The target was a bacterial zinc finger Ogr/Delta-type domain-containing protein.

Target sequence: MLEEQTICSDDVTICPHCNQRMKKWRVPDFSTWSADYFYVCFNDSCPYFVKGWEHMEKTMQQHTSYRHHYDPSRGVCGPLPVYSKTALRGDIIEE

Starting nanobody, numbered sequentially along the chain: QVQLVESGGGSVQAGGSLRLSCAASGYTSRIDIFGWFRQAPGKEREGVAALLALFGFPYYADSVKGRFTVSLDNAKNTVYLQMNSLKPEDTALYYCAAADRFFPLPLKPEYYQYWGQGTQVTVSA

The predicted pose of the binder on its target:
Amino acid sequence: MLEEQTICSDDVTICPHCNQRMKKWRVPDFSTWSADYFYVCFNDSCPYFVKGWEHMEKTMQQHTSYRHHYDPSRGVCGPLPVYSKTALRGDIIEE
Amino acid sequence: QVQLVESGGGSVQAGGSLRLSCAASGYTSRIDIFGWFRQAPGKEREGVAALLALFGFPYYADSVKGRFTVSLDNAKNTVYLQMNSLKPEDTALYYCAAADRFFPLPLKPEYYQYWGQGTQVTVSA
């Protein structure tokens, strides 16, 4: 089944799946990526994240999920893979 | 444009090991995921392993779990596929692939944008 929702919201900093404000997340320096940061949905109750666990287990037999993100450098939204609830949280930019 | 060049293929007896390399160059945009695919004569191309570039998180087909390991050397922009305990069923042309977006079907070839030329792996009984 295709991704049901990969479209950015009207306010790109709001997660379209749970309507919660996303957090800025610093892209690690060791990557070849041009972006300095993403906006990432860290709501553990987000339907996208919650459904992602079941989807990946069913289709890949892997205990992983994904979170919605927005990349300002490319103007695109989509899933950002994670292997746990705590993945990525070390680089959240708290404001 | 991203270019991918595979190497390391060859012939080996069952139970043997091979390490495939995929050198990536021409990065003008972000690559989110690398994948290894294979195609045996008369069969459709199938996903073998994939690796999320940013975190090094792997995905494997059930048929290779525990035997194959995918990894990335960021400094060399090179993706590896370590293949241990090889079986005759692993005989195929192996392709490296890449995409600038992750989809939650990481072993489906239709989501990958860039492809290498392939390297042959032959496993004899």

All structures and outcomes described here come from computational prediction, not from laboratory measurement.

The first round paired Asp100Arg with Phe102Met in the nanobody's CDR3, and was predicted to disfavor complex formation relative to the parent, the best design so far. Asp100 had made a backbone hydrogen bond to target Arg74, while Phe102 lay against target Pro79 and Pro81. The variant could not be placed reliably. Charge repulsion from Arg74 and the loss of an aromatic ring were both plausible causes.

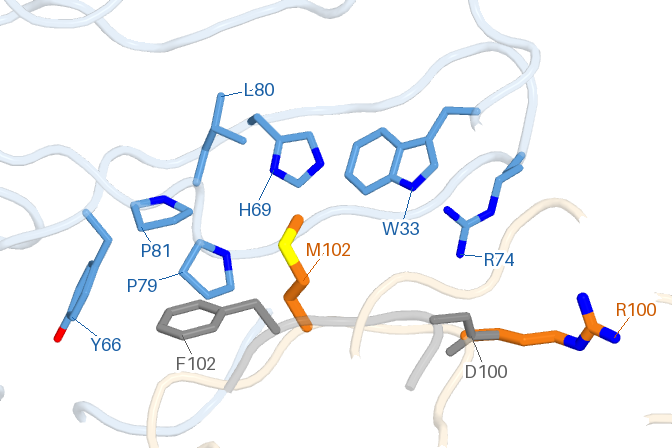
Asp100Arg and Phe102Met near target Arg74, Pro79 and Pro81, with old side chains in gray, new ones in orange and target residues in blue. Throughout, dashed lines are the polar contacts of just the one model drawn; the text goes by what most predictions agree on, which may be fewer bonds.

The Pro104Lys form, also altered in CDR3, was predicted to perform on a par with the parent. Lysine kept proline's backbone hydrogen bond to target His55 and its packing against Tyr66 and Pro79, and also reached Glu4. Nanobody Asp32 gained a salt bridge to target Arg74, but CDR1 lost packing elsewhere, perhaps offsetting the gains. The mutation was not retained.

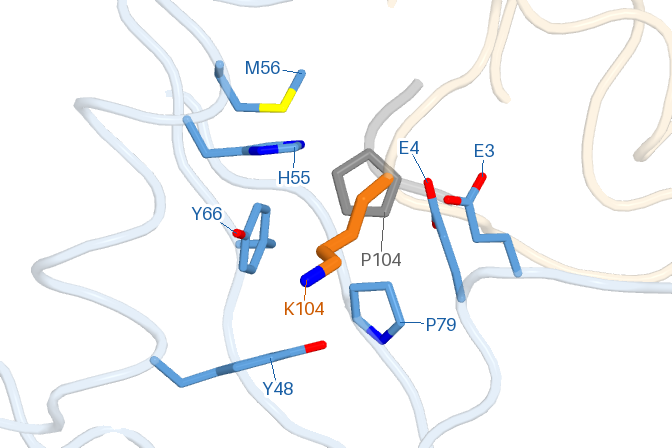
Pro104Lys with target Glu4, His55, Tyr66 and Pro79.

With Phe57Asp in CDR2, the target was predicted to be engaged worse than by the parent. The phenylalanine had rested on target Thr64 and Tyr83, and no dependable pose emerged without it. A short, charged side chain was probably a poor substitute for that broad nonpolar surface.

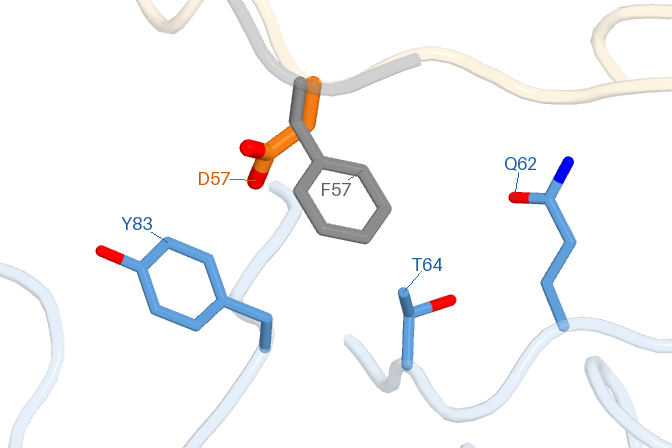
Phe57Asp with target Gln62, Thr64 and Tyr83.

Arg30Lys, in CDR1, seemed to leave predicted complex formation unaffected and was set aside. Arginine had packed against target Trp33 and Phe38 and formed a salt bridge with Asp71, although it lay near the like-charged Arg74. Lysine made only a backbone hydrogen bond to Arg74. Nanobody Asp32 may have compensated by bonding to target Trp33 and Arg74.

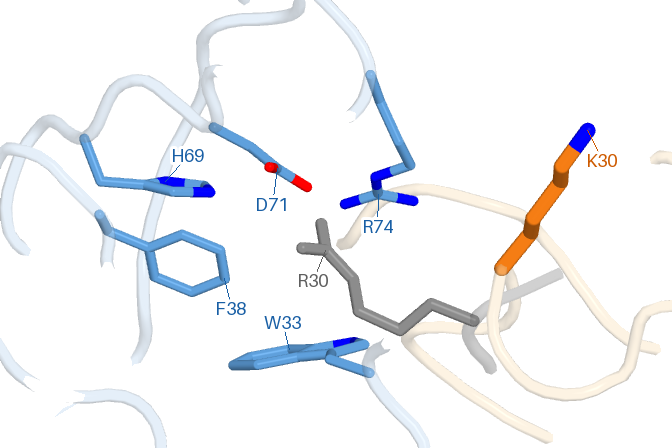
Arg30Lys with target Trp33, Phe38, Asp71 and Arg74.

The form carrying Arg30Tyr and Tyr59Thr performed worse than the parent in the prediction, and its placement was uncertain. Tyr59, in CDR2, had covered target Met56, Met60 and Gln62, which the smaller threonine would struggle to do. Since Arg30's contacts had proved dispensable, position 59 was the likelier cause, though neither mutation was tested alone.

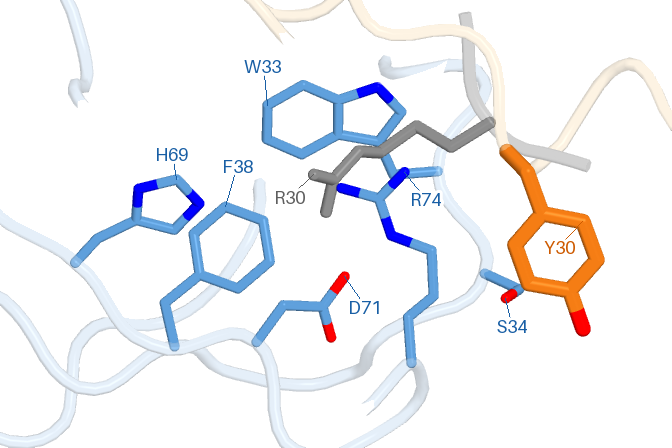
Arg30Tyr with target Trp33, Phe38, Asp71 and Arg74.

With Asp100Val and Leu107Val in CDR3, modelled engagement fell below the parent's, and no credible pose was found. Leu107 had contacted target Met60, which a shorter side chain might not reach. Valine at 100 could in principle keep the backbone bond to target Arg74, but removed a negative charge. The two effects could not be separated.

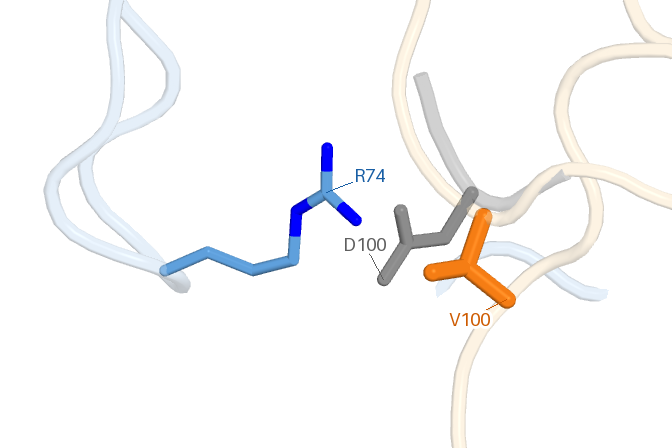
Asp100Val beside target Arg74, with the variant laid onto the parent's pose.

Leu107Trp alone was predicted to disfavor complex formation. The leucine's contact with target Met60 gave way to an unresolved binding mode, suggesting that hydrophobicity was not enough here and that the indole was too bulky.

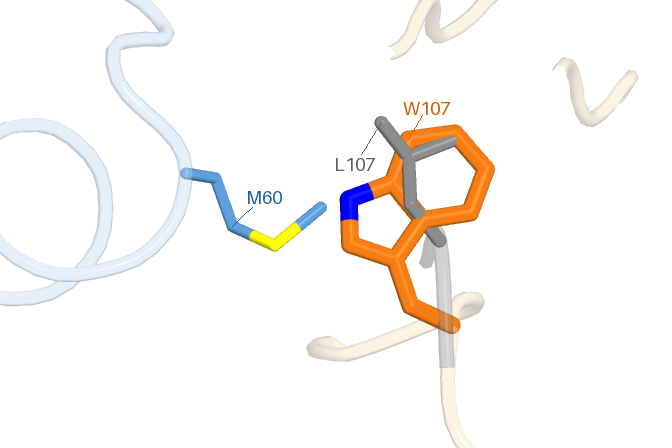
Leu107Trp beside target Met60.

The Phe102Ala and Tyr111Asp form, with both mutations in CDR3, was computed to perform about as well as the parent, which was kept. Alanine only grazed target Pro79 and left Pro81, while aspartate gave up the tyrosine's contact with target Leu2. Neither ring therefore appeared essential, perhaps because nanobody Phe57 moved against Pro81.

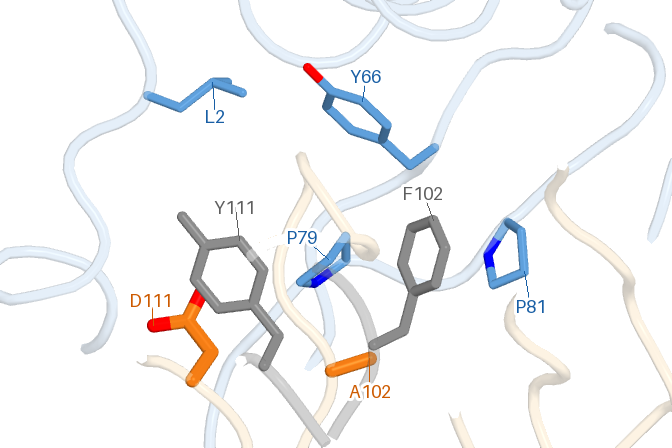
Phe102Ala and Tyr111Asp with target Leu2, Tyr66, Pro79 and Pro81.

With Arg30Trp in place, predicted engagement matched the parent's, and the mutation was not adopted. Tryptophan gave up the salt bridge to target Asp71, instead lying against Arg74 and bonding to it through the backbone. Nanobody Asp32 again paired with Arg74. Position 30 thus seemed to tolerate quite different side chains.

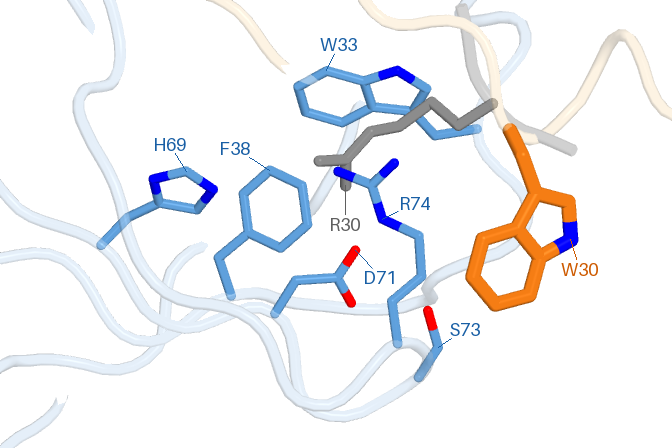
Arg30Trp with target Trp33, Asp71 and Arg74.

Leu52Arg in CDR2 and Leu105Ile in CDR3 together appeared to disfavor the modelled complex. The leucines had contacted target Pro81 and Thr59, respectively, and the variant had no trustworthy pose. Placing a charge against proline was the more drastic change, but isoleucine's branching could also have contributed.

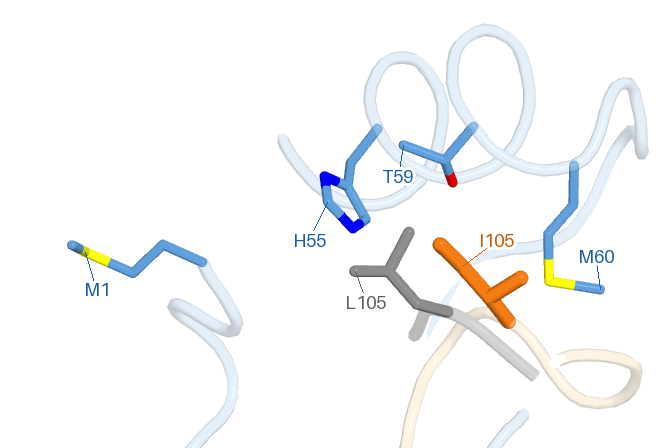
Leu105Ile with target His55, Thr59 and Met60.

The form combining Tyr59Phe with Pro104Lys was predicted to perform better than the parent, and replaced it. Phe59 kept target Met56 and Met60 and exchanged Gln62 for Pro81, a more uniformly nonpolar setting that suited a ring without a hydroxyl. Lys104 made the same contacts as before, and the salt bridge between nanobody Asp32 and target Arg74 reappeared. Because Pro104Lys alone had been neutral, the gain pointed to Tyr59Phe, either by itself or in concert with the lysine.

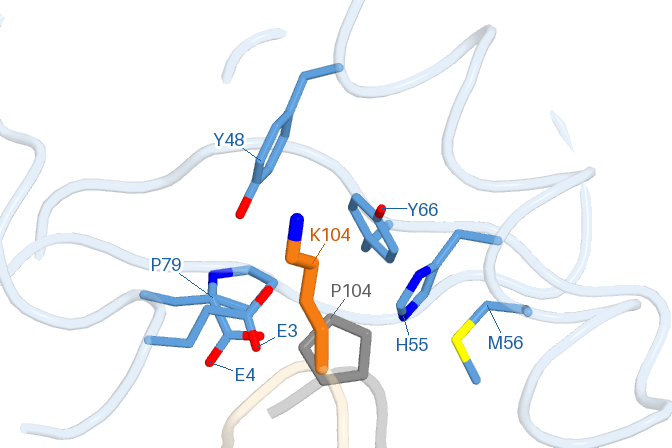
Pro104Lys with target Glu4, His55, Tyr66 and Pro79.

With Asp32Arg in CDR1, predicted engagement was far worse than for the new parent. The aspartate had packed against and hydrogen-bonded to target Trp33, besides pairing with Arg74. The charge reversal left no reliable pose, most likely because it turned that attraction into repulsion.

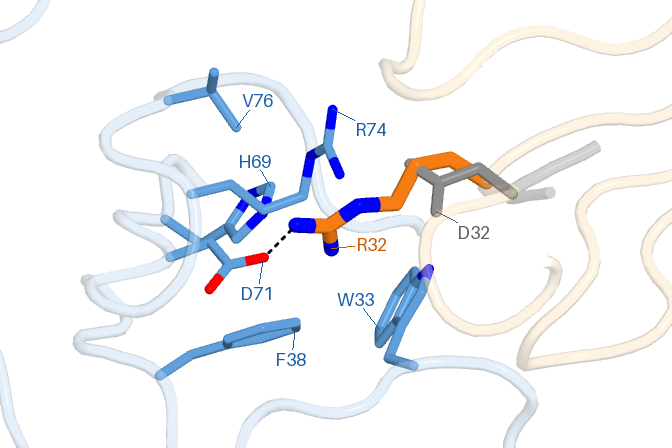
Asp32Arg with target Trp33, Asp71 and Arg74.

Phe103His, in CDR3, was predicted to favor complex formation and was carried forward. Phenylalanine had lain against target Glu4, whereas histidine only brushed Glu3 and Pro79, and some packing was lost elsewhere. A more polar ring may have suited this acidic stretch, but the contacts did not explain the gain.

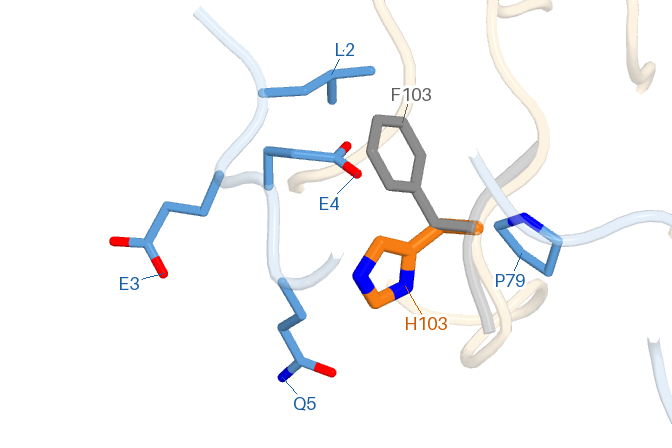
Phe103His with target Glu3, Glu4, Gln5 and Pro79.

The Phe102Tyr and Leu107Phe form performed far worse than the parent in the prediction. Tyr102 still met target Pro79 and Pro81, Phe107 still met Met60, and packing was gained elsewhere, so the contacts offered no explanation. The result was consistent with position 107 disliking aromatic bulk, although the added hydroxyl at 102 could not be excluded.

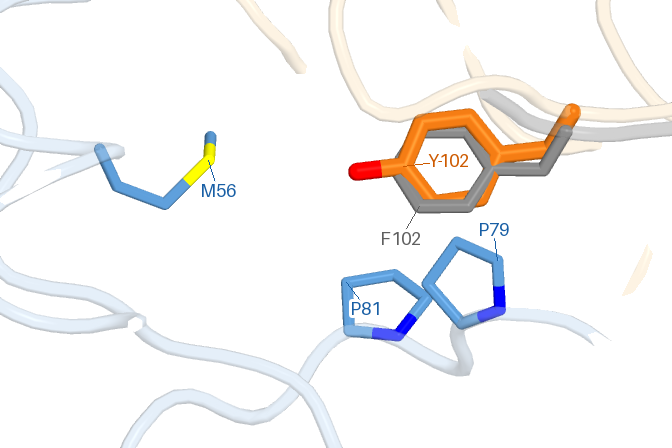
Phe102Tyr with target Met56, Pro79 and Pro81.

With Asp100Pro and Leu107Gln, the target was again predicted to be engaged far worse than by the parent. The backbone bond to target Arg74 and the contact with Met60 both survived, leaving the cause unclear. Proline may have constrained the loop or cost a useful charge, or glutamine may have been too polar for methionine.

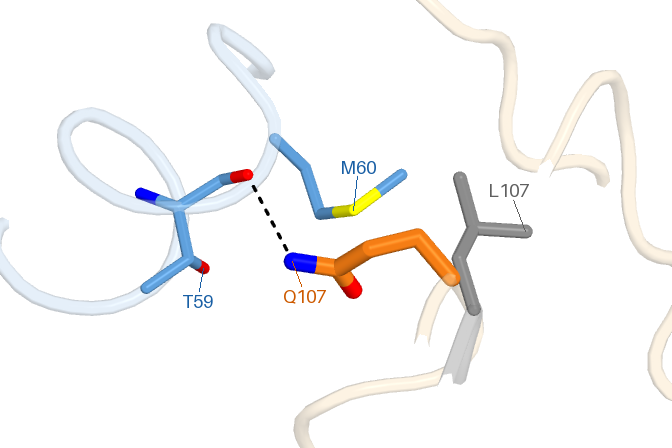
Leu107Gln with target Thr59 and Met60.

Phe57Leu was predicted to disfavor complex formation strongly. In this parent, the ring spanned target Thr64, Pro81, Val82 and Tyr83, whereas leucine kept only Pro81 and Tyr83. Together with the aspartate result, this suggested that the site needed a broad aromatic face.

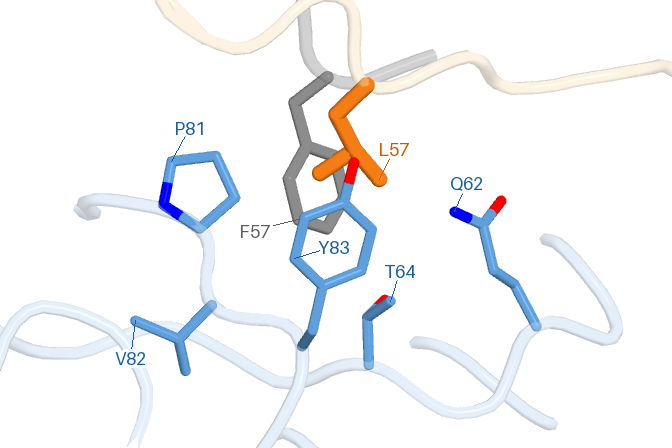
Phe57Leu with target Thr64, Pro81, Val82 and Tyr83.

The form carrying Phe55Tyr in CDR2 and Leu105Asp in CDR3 was predicted to outperform the parent, and both mutations were kept. Phe55 had contacted target Leu80 and Leu88. Tyrosine retained Leu88, packed against Trp25 and Pro81, and hydrogen-bonded to the Pro81 backbone. Asp105 replaced leucine's packing against target His55 and Thr59 with a hydrogen bond to His55. Each new polar group thus found a partner, though neither mutation could be credited alone.

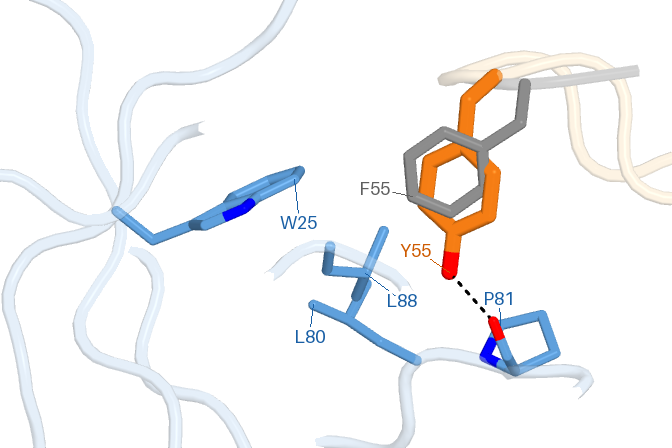
Phe55Tyr with target Trp25, Leu80, Pro81 and Leu88.

This variant was the best design overall, carrying Phe55Tyr, Tyr59Phe, Phe103His, Pro104Lys and Leu105Asp. It was predicted to bind far better than the starting nanobody, with a confidently modelled interface.

Final sequence: QVQLVESGGGSVQAGGSLRLSCAASGYTSRIDIFGWFRQAPGKEREGVAALLALYGFPFYADSVKGRFTVSLDNAKNTVYLQMNSLKPEDTALYYCAAADRFHKDPLKPEYYQYWGQGTQVTVSA

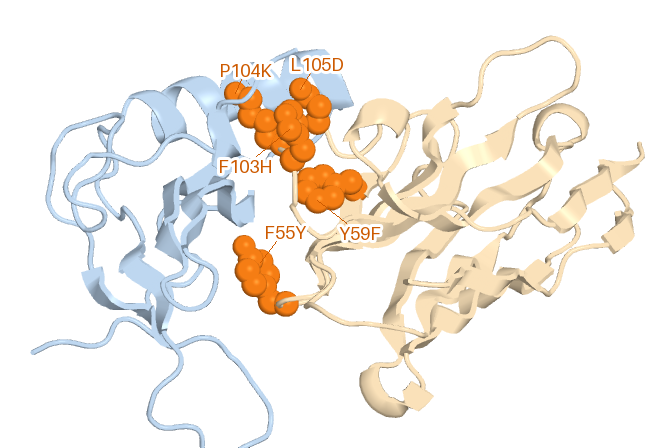
The final complex, with the target in pale blue, the nanobody in pale orange and side chains that differ from the start as orange spheres.

Overall, the predictions favored a nonpolar, largely aromatic CDR2 gathered around target Pro81. Nanobody Phe57 had the clearest support, covering target Thr64 and Pro81 through Tyr83, with Phe59 against Met56 and Met60 and Leu52 alongside. Tyr55 combined packing with a hydrogen bond to the target backbone. Nearby, target Met60 appeared best served by leucine at nanobody position 107, since every variant replacing it fared worse, although only tryptophan was tested alone.

Around this core, the predictions favored matched polar groups: nanobody Asp32 opposite target Arg74, histidine at 103 near the target's N-terminal stretch and, alongside Tyr55, Asp105 opposite target His55. Nanobody Asp100 also seemed worth keeping, though it was only ever changed in pairs. Positions 30, 104 and 111 were more permissive, and 102 accepted alanine. The changes most clearly disfavored were a positive charge at 32, loss of the ring at 57 and a bulky indole at 107.